# Mutating a minibinder against a Streptomyces DUF296 protein

Target, a DUF296 domain-containing protein from Streptomyces (possibly one domain of it): MLTIEIPQDVEMMGRLTEELERRGVRDGAIASVIGAVDECTVSTMPRGDASSDVLRTYTDPLEMFGSGEVRDGVPHVHAVFGTADGSAVAGHVHAATARTWFVRVYVIPSA

Starting binder, 71 residues: SRKMSPEQLEAFKRAAVDHARRALGREYRLAKKSGDLDAFLEVLPVQLAALRAVLESGGDLGDVARRLSRH

Co-folded model of the target and the binder:
């Protein structure tokens, strides 16, 4: 099992991709994504229509809990975010950046 | 850094459980289709430990992430 830390002021999905490449991970499970971010961009697909992704960007402090997979060197993360101003938000993570905390990612490579 | 209200925290924890249920269901179906149930058994304890830590928390998931690295 690999542990990847995403530090402050670094966009998580880009850094995760770089770290997976550096460590030679092409395929595997992203068993858990845990931390807090200050900005994220998430999407959902309307049922039955993959061409109609709805993107939302949040710039408030957010608690983050997620998981996903690595396919052909590309991470795919789905997460739930908690905010002080609303209910939980869930979706596919396009970007996330921490300013005051960090994000930790646990990866189990495929054989 | 603003804290979630008790109601917001409860909603977040319910969403975390629902997410974990769906994620584990997907992992199981993939493992069954590929014939590699050992891959699922490697993921399951990690996801459950993470979910338990979230559910036992006060909503500070940076703190949860810090504590998990000690185990």
């Amino acid at each position: 099992m690999l542990t990847i830390e995403i530090p402050q002021d670094v966009e998580m999905m880009g850094r995760l991709t770089e770290e997976l490449e550096r460590r030679g991970v092409r395929d595997g499970a992203i068993a858990s994504v845990i931390g807090a971010v200050d900005e994220c961009t998430v999407s959902t697909m309307p049922r039955g229509d993959a061409s109609s992704d709805v993107l939302r960007t949040y710039t408030d402090p957010l608690e983050m809990f997620g998981s996903g997979e690595v396919r052909d060197g590309v991470p795919h993360v789905h997460a739930v975010f908690g905010t002080a101003d609303g209910s939980a938000v869930a979706g596919h993570v396009h970007a996330a950046t921490a300013r005051t905390w960090f994000v930790r990612v646990y990866v189990i490579p495929s054989a | 850094s603003r804290k979630m209200s008790p109601e917001q925290l409860e909603a977040f924890k319910r969403a975390a459980v629902d997410h974990a249920r769906r994620a584990l269901g997907r992992e199981y179906r993939l493992a069954k289709k590929s014939g590699d149930l050992d891959a699922f058994l490697e993921v399951l304890p990690v996801q459950l430990a993470a979910l338990r830590a979230v559910l036992e928390s006060g909503g500070d998931l940076g703190d949860v992430a810090r504590r998990l690295s000690r185990h």

The site consisted mainly of target strands. Binder helix 1 lay across target F65, H78 and V80, helix 2 covered target A31, F65 and I108, and helix 3 met target I34, E63, W101 and F102.

All structures here were modeled, so every effect on binding is a prediction, not a measurement. Each candidate was compared with its parent, the best design up to that point. Mutated positions always belong to the binder.

## A50L/L68K

A50, in helix 2, grazed target S32, I34 and F65, while loop residue L68 rested against target Y106. The pair gave a large predicted loss, and no reliable binding pose emerged. Leucine may have crowded the interface, or lysine may have spoiled a hydrophobic contact.

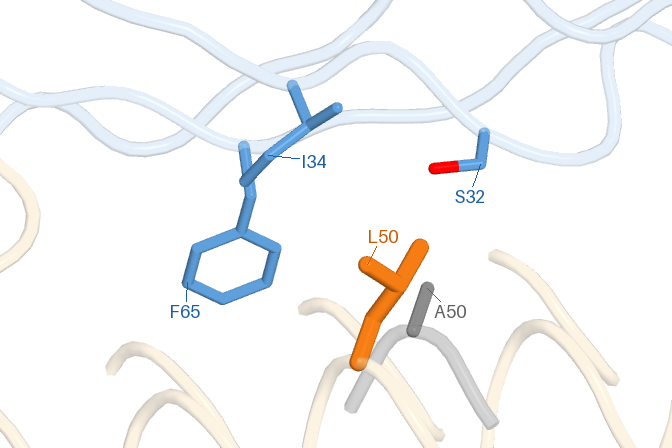
A50L beside target S32, I34 and F65, with the old side chain gray, the new one orange and target residues blue. The close-ups each come from a single predicted structure, whose polar contacts are dashed; a bond that most other predictions lack is treated as absent in the text.

## H19Q

H19, in helix 1, lay against target F65, G66, H78 and V80 and hydrogen-bonded to target S67. Replacing it was computed to be unfavorable. Glutamine formed hydrogen bonds to target H78 and the nearby backbone, but lost those to S67. The flat histidine ring probably combined packing and polar bonding better than a flexible amide could.

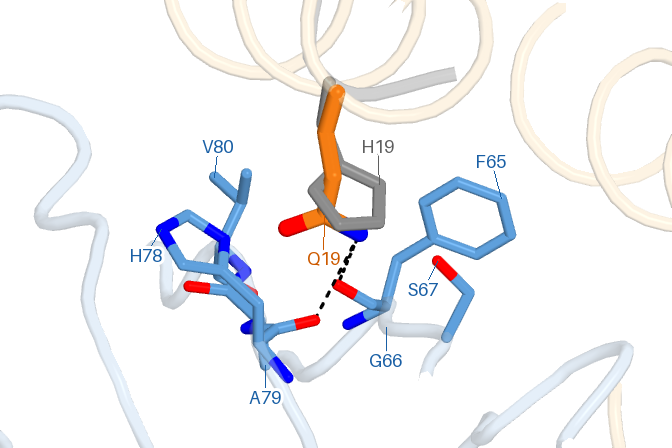
H19Q with target F65, G66, S67, H78, A79 and V80.

## R2F/K3Y/D63N

In the N-terminal loop, R2 touched target A84 and formed a salt bridge with target D85, and K3 brushed A84. D63, in helix 3, lightly touched target W101. This combination was computed to be strongly unfavorable. The complex could not be modeled with confidence, leaving no contacts to show which mutation mattered.

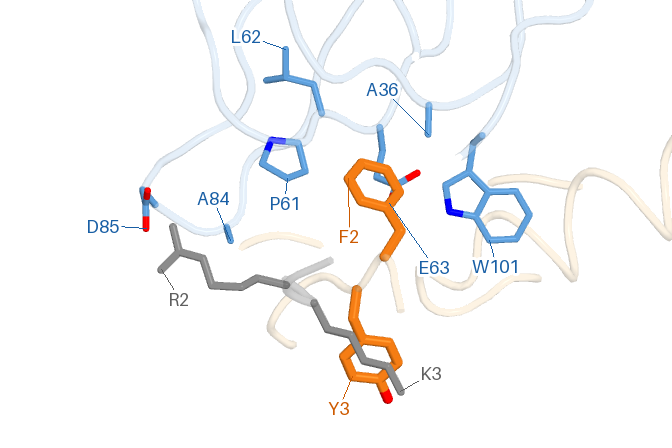
R2F and K3Y, laid onto the parent's pose, near target P61, E63, A84 and D85.

## D63S

D63 had only its faint contact with target W101. Serine here brought a predicted loss. It grazed W101 just as aspartate had, so the contacts did not explain the result.

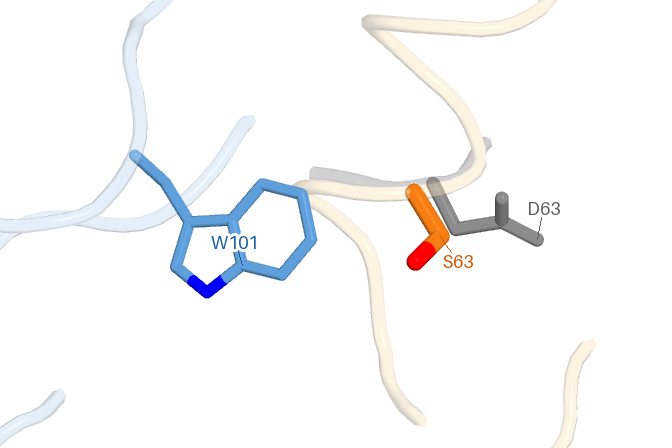
D63S beside target W101.

## L30R

L30, in helix 1, made no consistent contact with the target. The mutation was computed to be favorable, and this candidate became the parent. Arginine reached target E69, lying against it and forming a salt bridge. A long, positive side chain probably helped by pairing with an acid that leucine could not use.

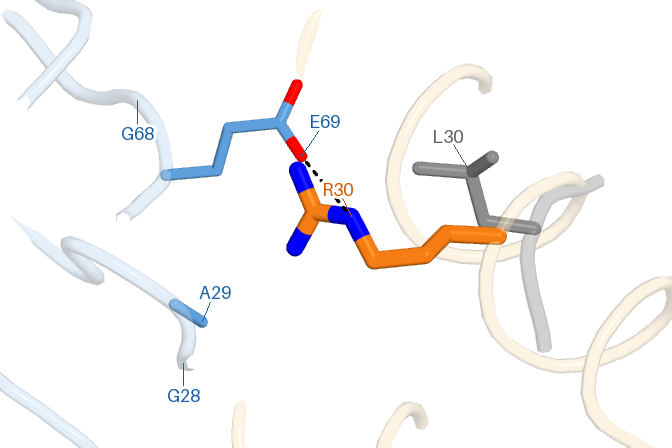
L30R with target G28, A29, G68 and E69.

## H19N/E27R/H71S

H19 sat on the target surface around F65 and V80, hydrogen-bonding to target S67 and H78. E27, also in helix 1, skimmed target A29 and G68, and terminal H71 had no lasting contact. A large predicted loss followed.

N19 kept only faint contacts, and S71 stayed free. R27 met target A29 and bonded to the backbone of target G68, while binder R30 now lay near the like charge of target R71. Losing histidine 19 was a plausible cause, given H19Q, though charge repulsion may have contributed.

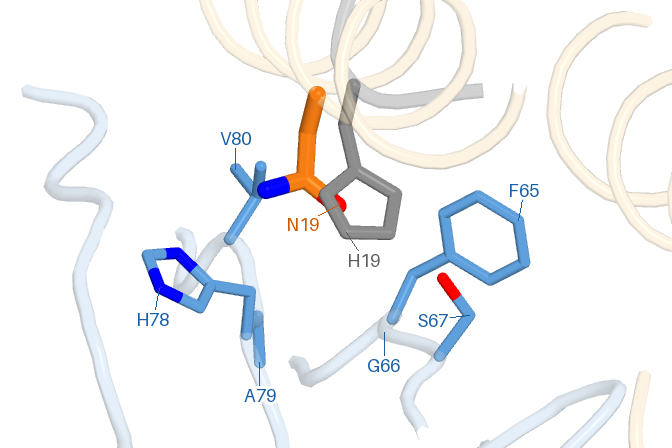
H19N with target F65, G66, S67, H78, A79 and V80.

## E27F/A50V

E27 only skimmed target A29 and G68, and A50 made similarly light contact with target S32, I34 and F65. Together the mutations produced a predicted gain, and both were carried forward.

F27 lay over target A29, S67 and G68, while V50 fitted against target S32, I34, F65 and Y106. Small target residues leave room for an aromatic ring, and valine adds hydrophobic surface with little extra reach. Both probably filled loosely packed space, but their shares could not be separated.

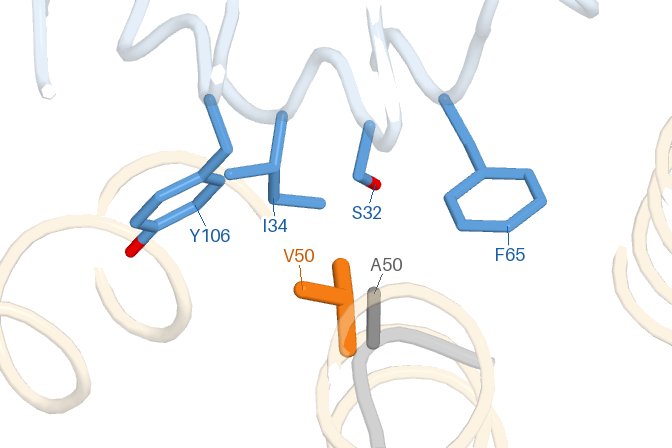
A50V among target S32, I34, F65 and Y106.

## L61M

L61, in helix 3, nestled against target I34, E63 and M64, with a backbone hydrogen bond to E63. Methionine was computed to be strongly unfavorable. It touched target I34, G35, A36 and E63, but the M64 contact and the backbone bond disappeared, and binder A65 lost I34. Although both residues are hydrophobic, branched leucine apparently seated this helix better than the longer, unbranched chain.

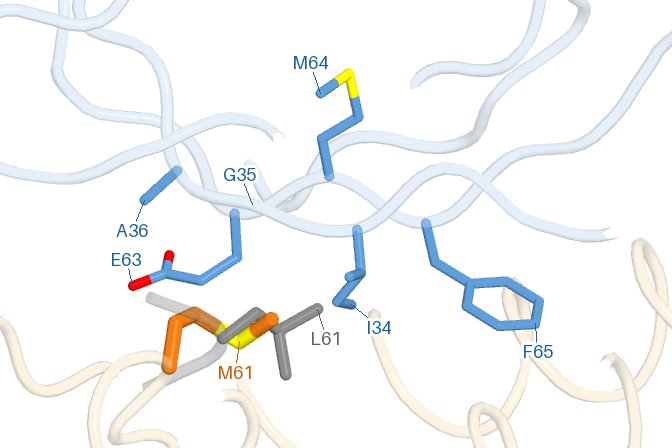
L61M with target I34, G35, A36, E63, M64 and F65.

## V43A/L61M

V43, in helix 2, contacted target A31 and I108, and L61 held its place at target I34, E63 and M64. The result was a large predicted loss. A43 no longer reached I108, and M61 again lacked the M64 contact and the backbone bond to E63. Since L61M alone had been so costly, this said little about V43A.

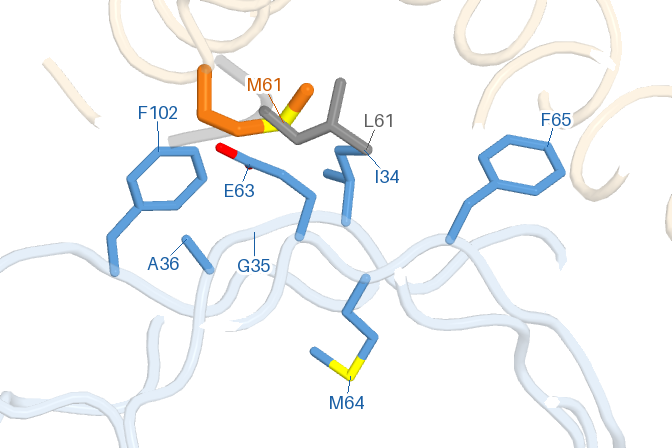
L61M with target I34, G35, A36, E63, M64, F65 and F102.

## D63S/L68I

D63 brushed target W101, and L68 now only grazed target I34, R104 and Y106. Predicted binding was essentially unchanged, so the parent stayed. S63 still brushed W101, and I68 kept a light touch on Y106. The earlier cost of D63S did not reappear, perhaps because of L68I or the different parent.

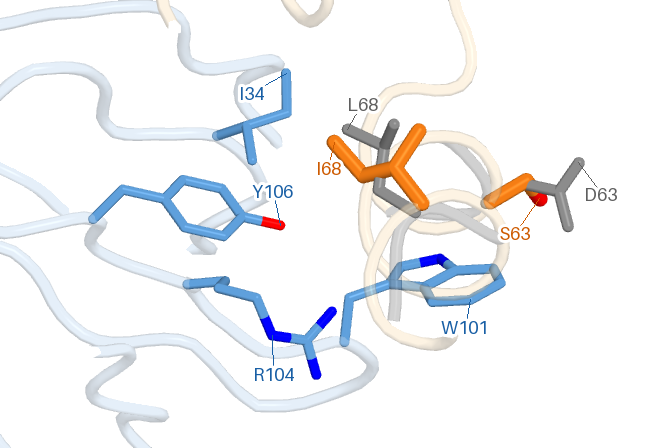
L68I and D63S with target I34, W101, R104 and Y106.

## R66V

R66, in helix 3, leaned against target W101 and F102. The substitution was computed to be neutral and was not kept. Valine contacted both aromatic residues too, suggesting that nonpolar contact served here without the positive charge.

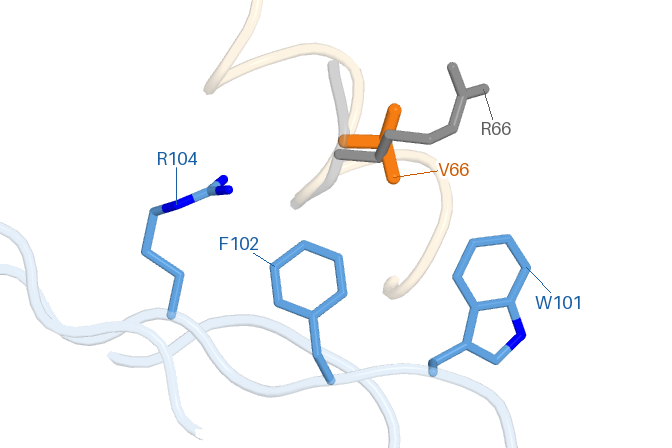
R66V near target W101, F102 and R104.

## A20S/S34R/Q47H

In helix 1, A20 rested on target F65 and S34 had no regular partner. Q47, in helix 2, hydrogen-bonded to the backbone of target A31. The trio was computed to be favorable and became the new parent.

H47 preserved that bond and added contact with target F65. S20 touched F65 only lightly, and R34 grazed target S110 and A111. Binder F27 also gained target I30, and binder R30 a hydrogen bond to target S110. Histidine's ability to bond and pack at once offered a plausible explanation, but Q47H was never tested alone.

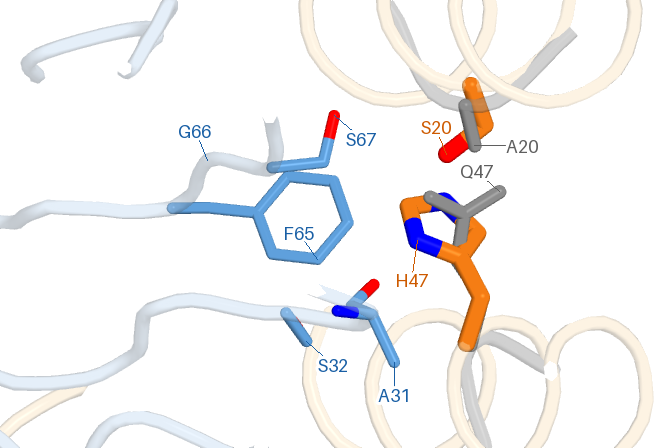
Q47H and A20S with target A31, S32, F65, G66 and S67.

## R2S/R26E

R2 by now only brushed target A84, and R26, in helix 1, made slight contact with target H78. There was no appreciable predicted change, and the parent was retained. S2 skimmed target P61, E63 and A84, E26 stayed clear of the target, and binder F27 lost target S67. Neither arginine appeared essential.

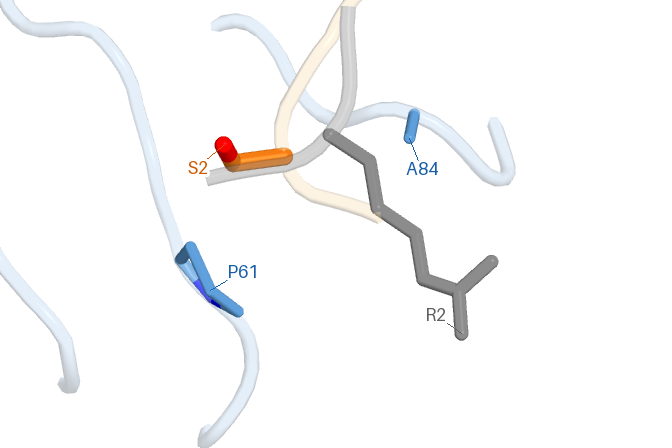
R2S near target P61 and A84.

## R34A

R34 grazed the target's last residues, S110 and A111. Trimming it left predicted binding about level, so arginine remained. Alanine made no persistent contact, while binder R2 regained its salt bridge to target D85 and binder R30 bonded to the backbone of target G28. This suggested that the preceding gain had owed little to R34.

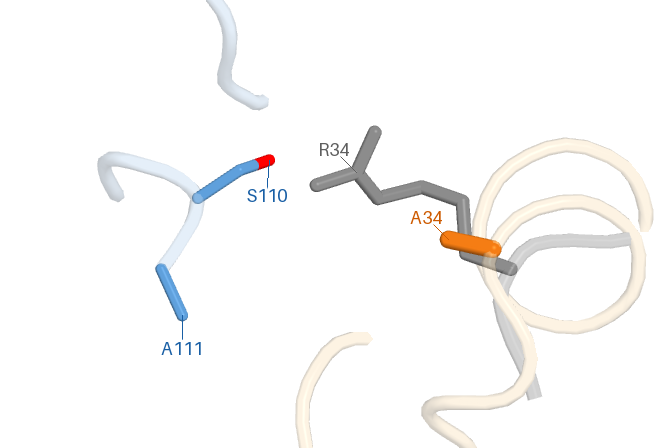
R34A near target S110 and A111.

## A23G/V50F/G62N

A23, in helix 1, lightly touched target S67, and V50 sat among target S32, I34, F65 and Y106. G62, in helix 3, skimmed target G35, A36, E63, W101 and F102. These mutations were computed to be unfavorable.

G23 still grazed S67, and N62 bonded to the backbone of F102, but F50 lost F65. Binder F27 and R30 also gave up contacts. Phenylalanine may have been too bulky for the space valine filled, although glycine could also have weakened helix 1.

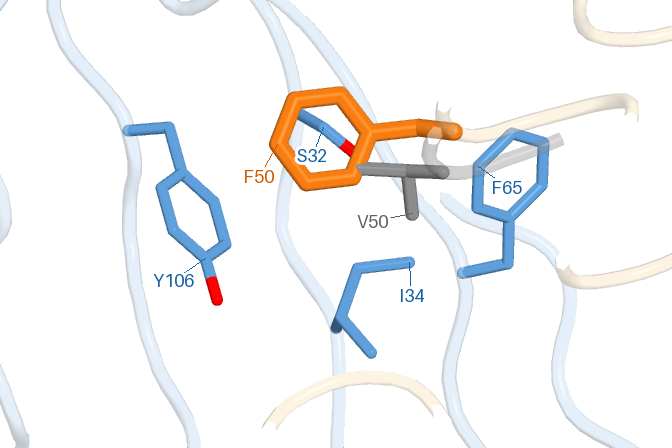
V50F among target S32, I34, F65 and Y106.

## R70S

R70, in the C-terminal loop, made a backbone hydrogen bond to target T3. Serine yielded neither a predicted gain nor a loss, and was not adopted. S70 lost contact with the target, and binder A65 lost its backbone bond to target R104, but binder S69 bonded to target E5 and R104. The tail seemed able to trade one set of polar contacts for another.

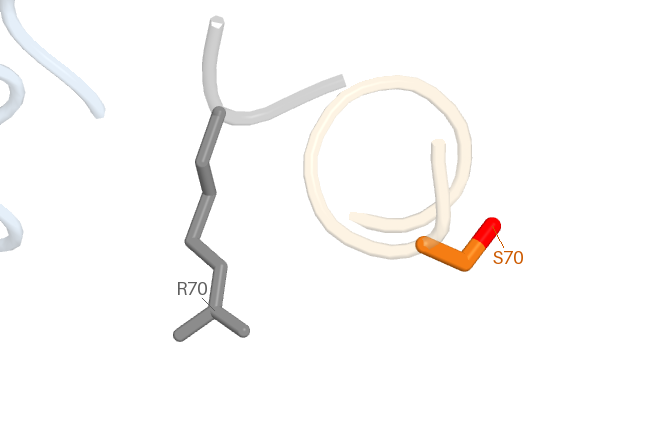
R70S, with the old binder laid onto the new pose and no target residue close enough to be drawn.

## H19Q/V50D

H19 covered target F65, G66, H78 and V80 and bonded to target S67, while V50 contacted target S32, I34, F65 and Y106. The candidate showed a predicted loss.

Q19 kept only target H78 and A79. D50 hydrogen-bonded to S32 and formed a salt bridge with target R104, but lost F65, and binder L61 lost I34. Placing a charge among hydrophobic residues can cost more than a salt bridge returns, though H19Q alone might have accounted for the outcome.

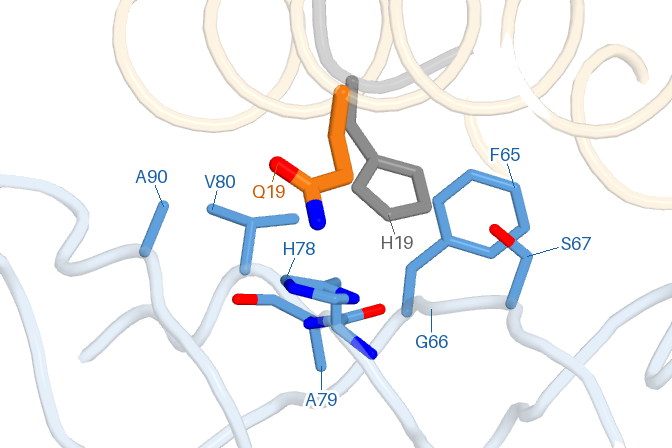
H19Q with target F65, G66, S67, H78, A79, V80 and A90.

## L51W/G62M

L51, in helix 2, lay against target F65, and G62 passed close to target G35, A36, E63, W101 and F102. The pair was computed to be strongly unfavorable, and no dependable pose was found. Both mutations added considerable bulk, so either could have crowded the interface.

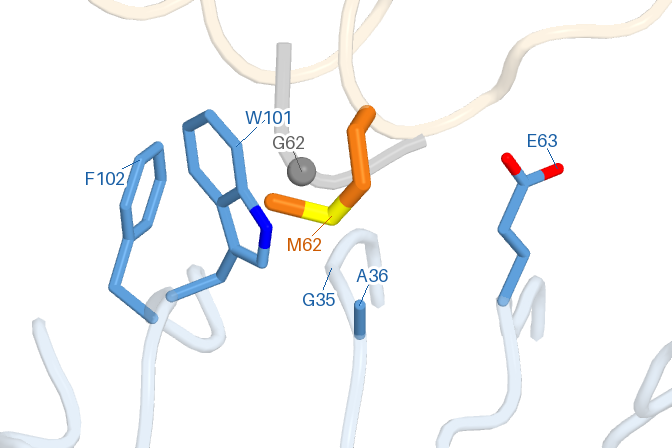
G62M with target G35, A36, E63, W101 and F102.

## The resulting design

The best design carried A20S/E27F/L30R/S34R/Q47H/A50V. It represented a large predicted gain over the start, and its interface was modeled with confidence.

Final sequence: SRKMSPEQLEAFKRAAVDHSRRALGRFYRRAKKRGDLDAFLEVLPVHLAVLRAVLESGGDLGDVARRLSRH

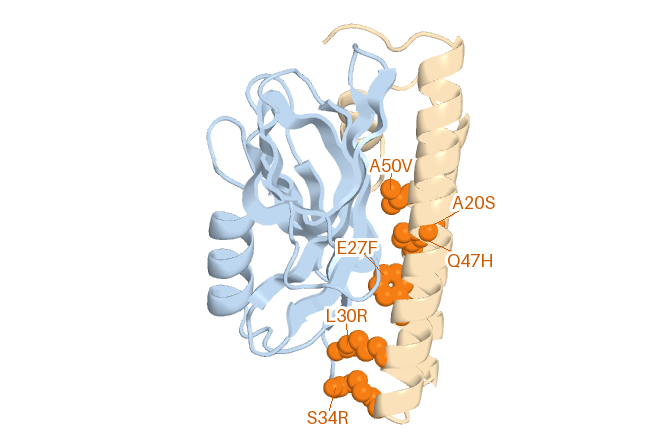
The whole final complex, with the target pale blue, the binder pale orange and side chains that differ from the start as orange spheres.

## What this target wants from a binder

The predictions favored close, mostly hydrophobic packing across the target's strands. Target F65 was central, contacted by binder A16, H19, H47, V50, L51 and V54. Binder F12 covered target V80 to G82, and binder V43 and V46 covered target A31, though these positions were little explored.

Single mutations gave the clearest guidance. They favored histidine at binder position 19 for packing and bonding to target S67, leucine at 61 against target I34, E63 and M64, and arginine at 30 to pair with target E69. Combined mutations supported an aromatic ring at 27, a compact hydrophobic residue such as valine at 50, and histidine at 47 beside the backbone of target A31. Binder positions 2, 26, 34, 66 and 70 tolerated at least one alternative.

The predictions argued against an amide at binder position 19 and methionine at 61. Less certainly, they disfavored a bulky or charged residue at 50 and larger side chains at 51 and 62. New hydrogen bonds and salt bridges did not rescue the candidates that gave up close packing at these core positions.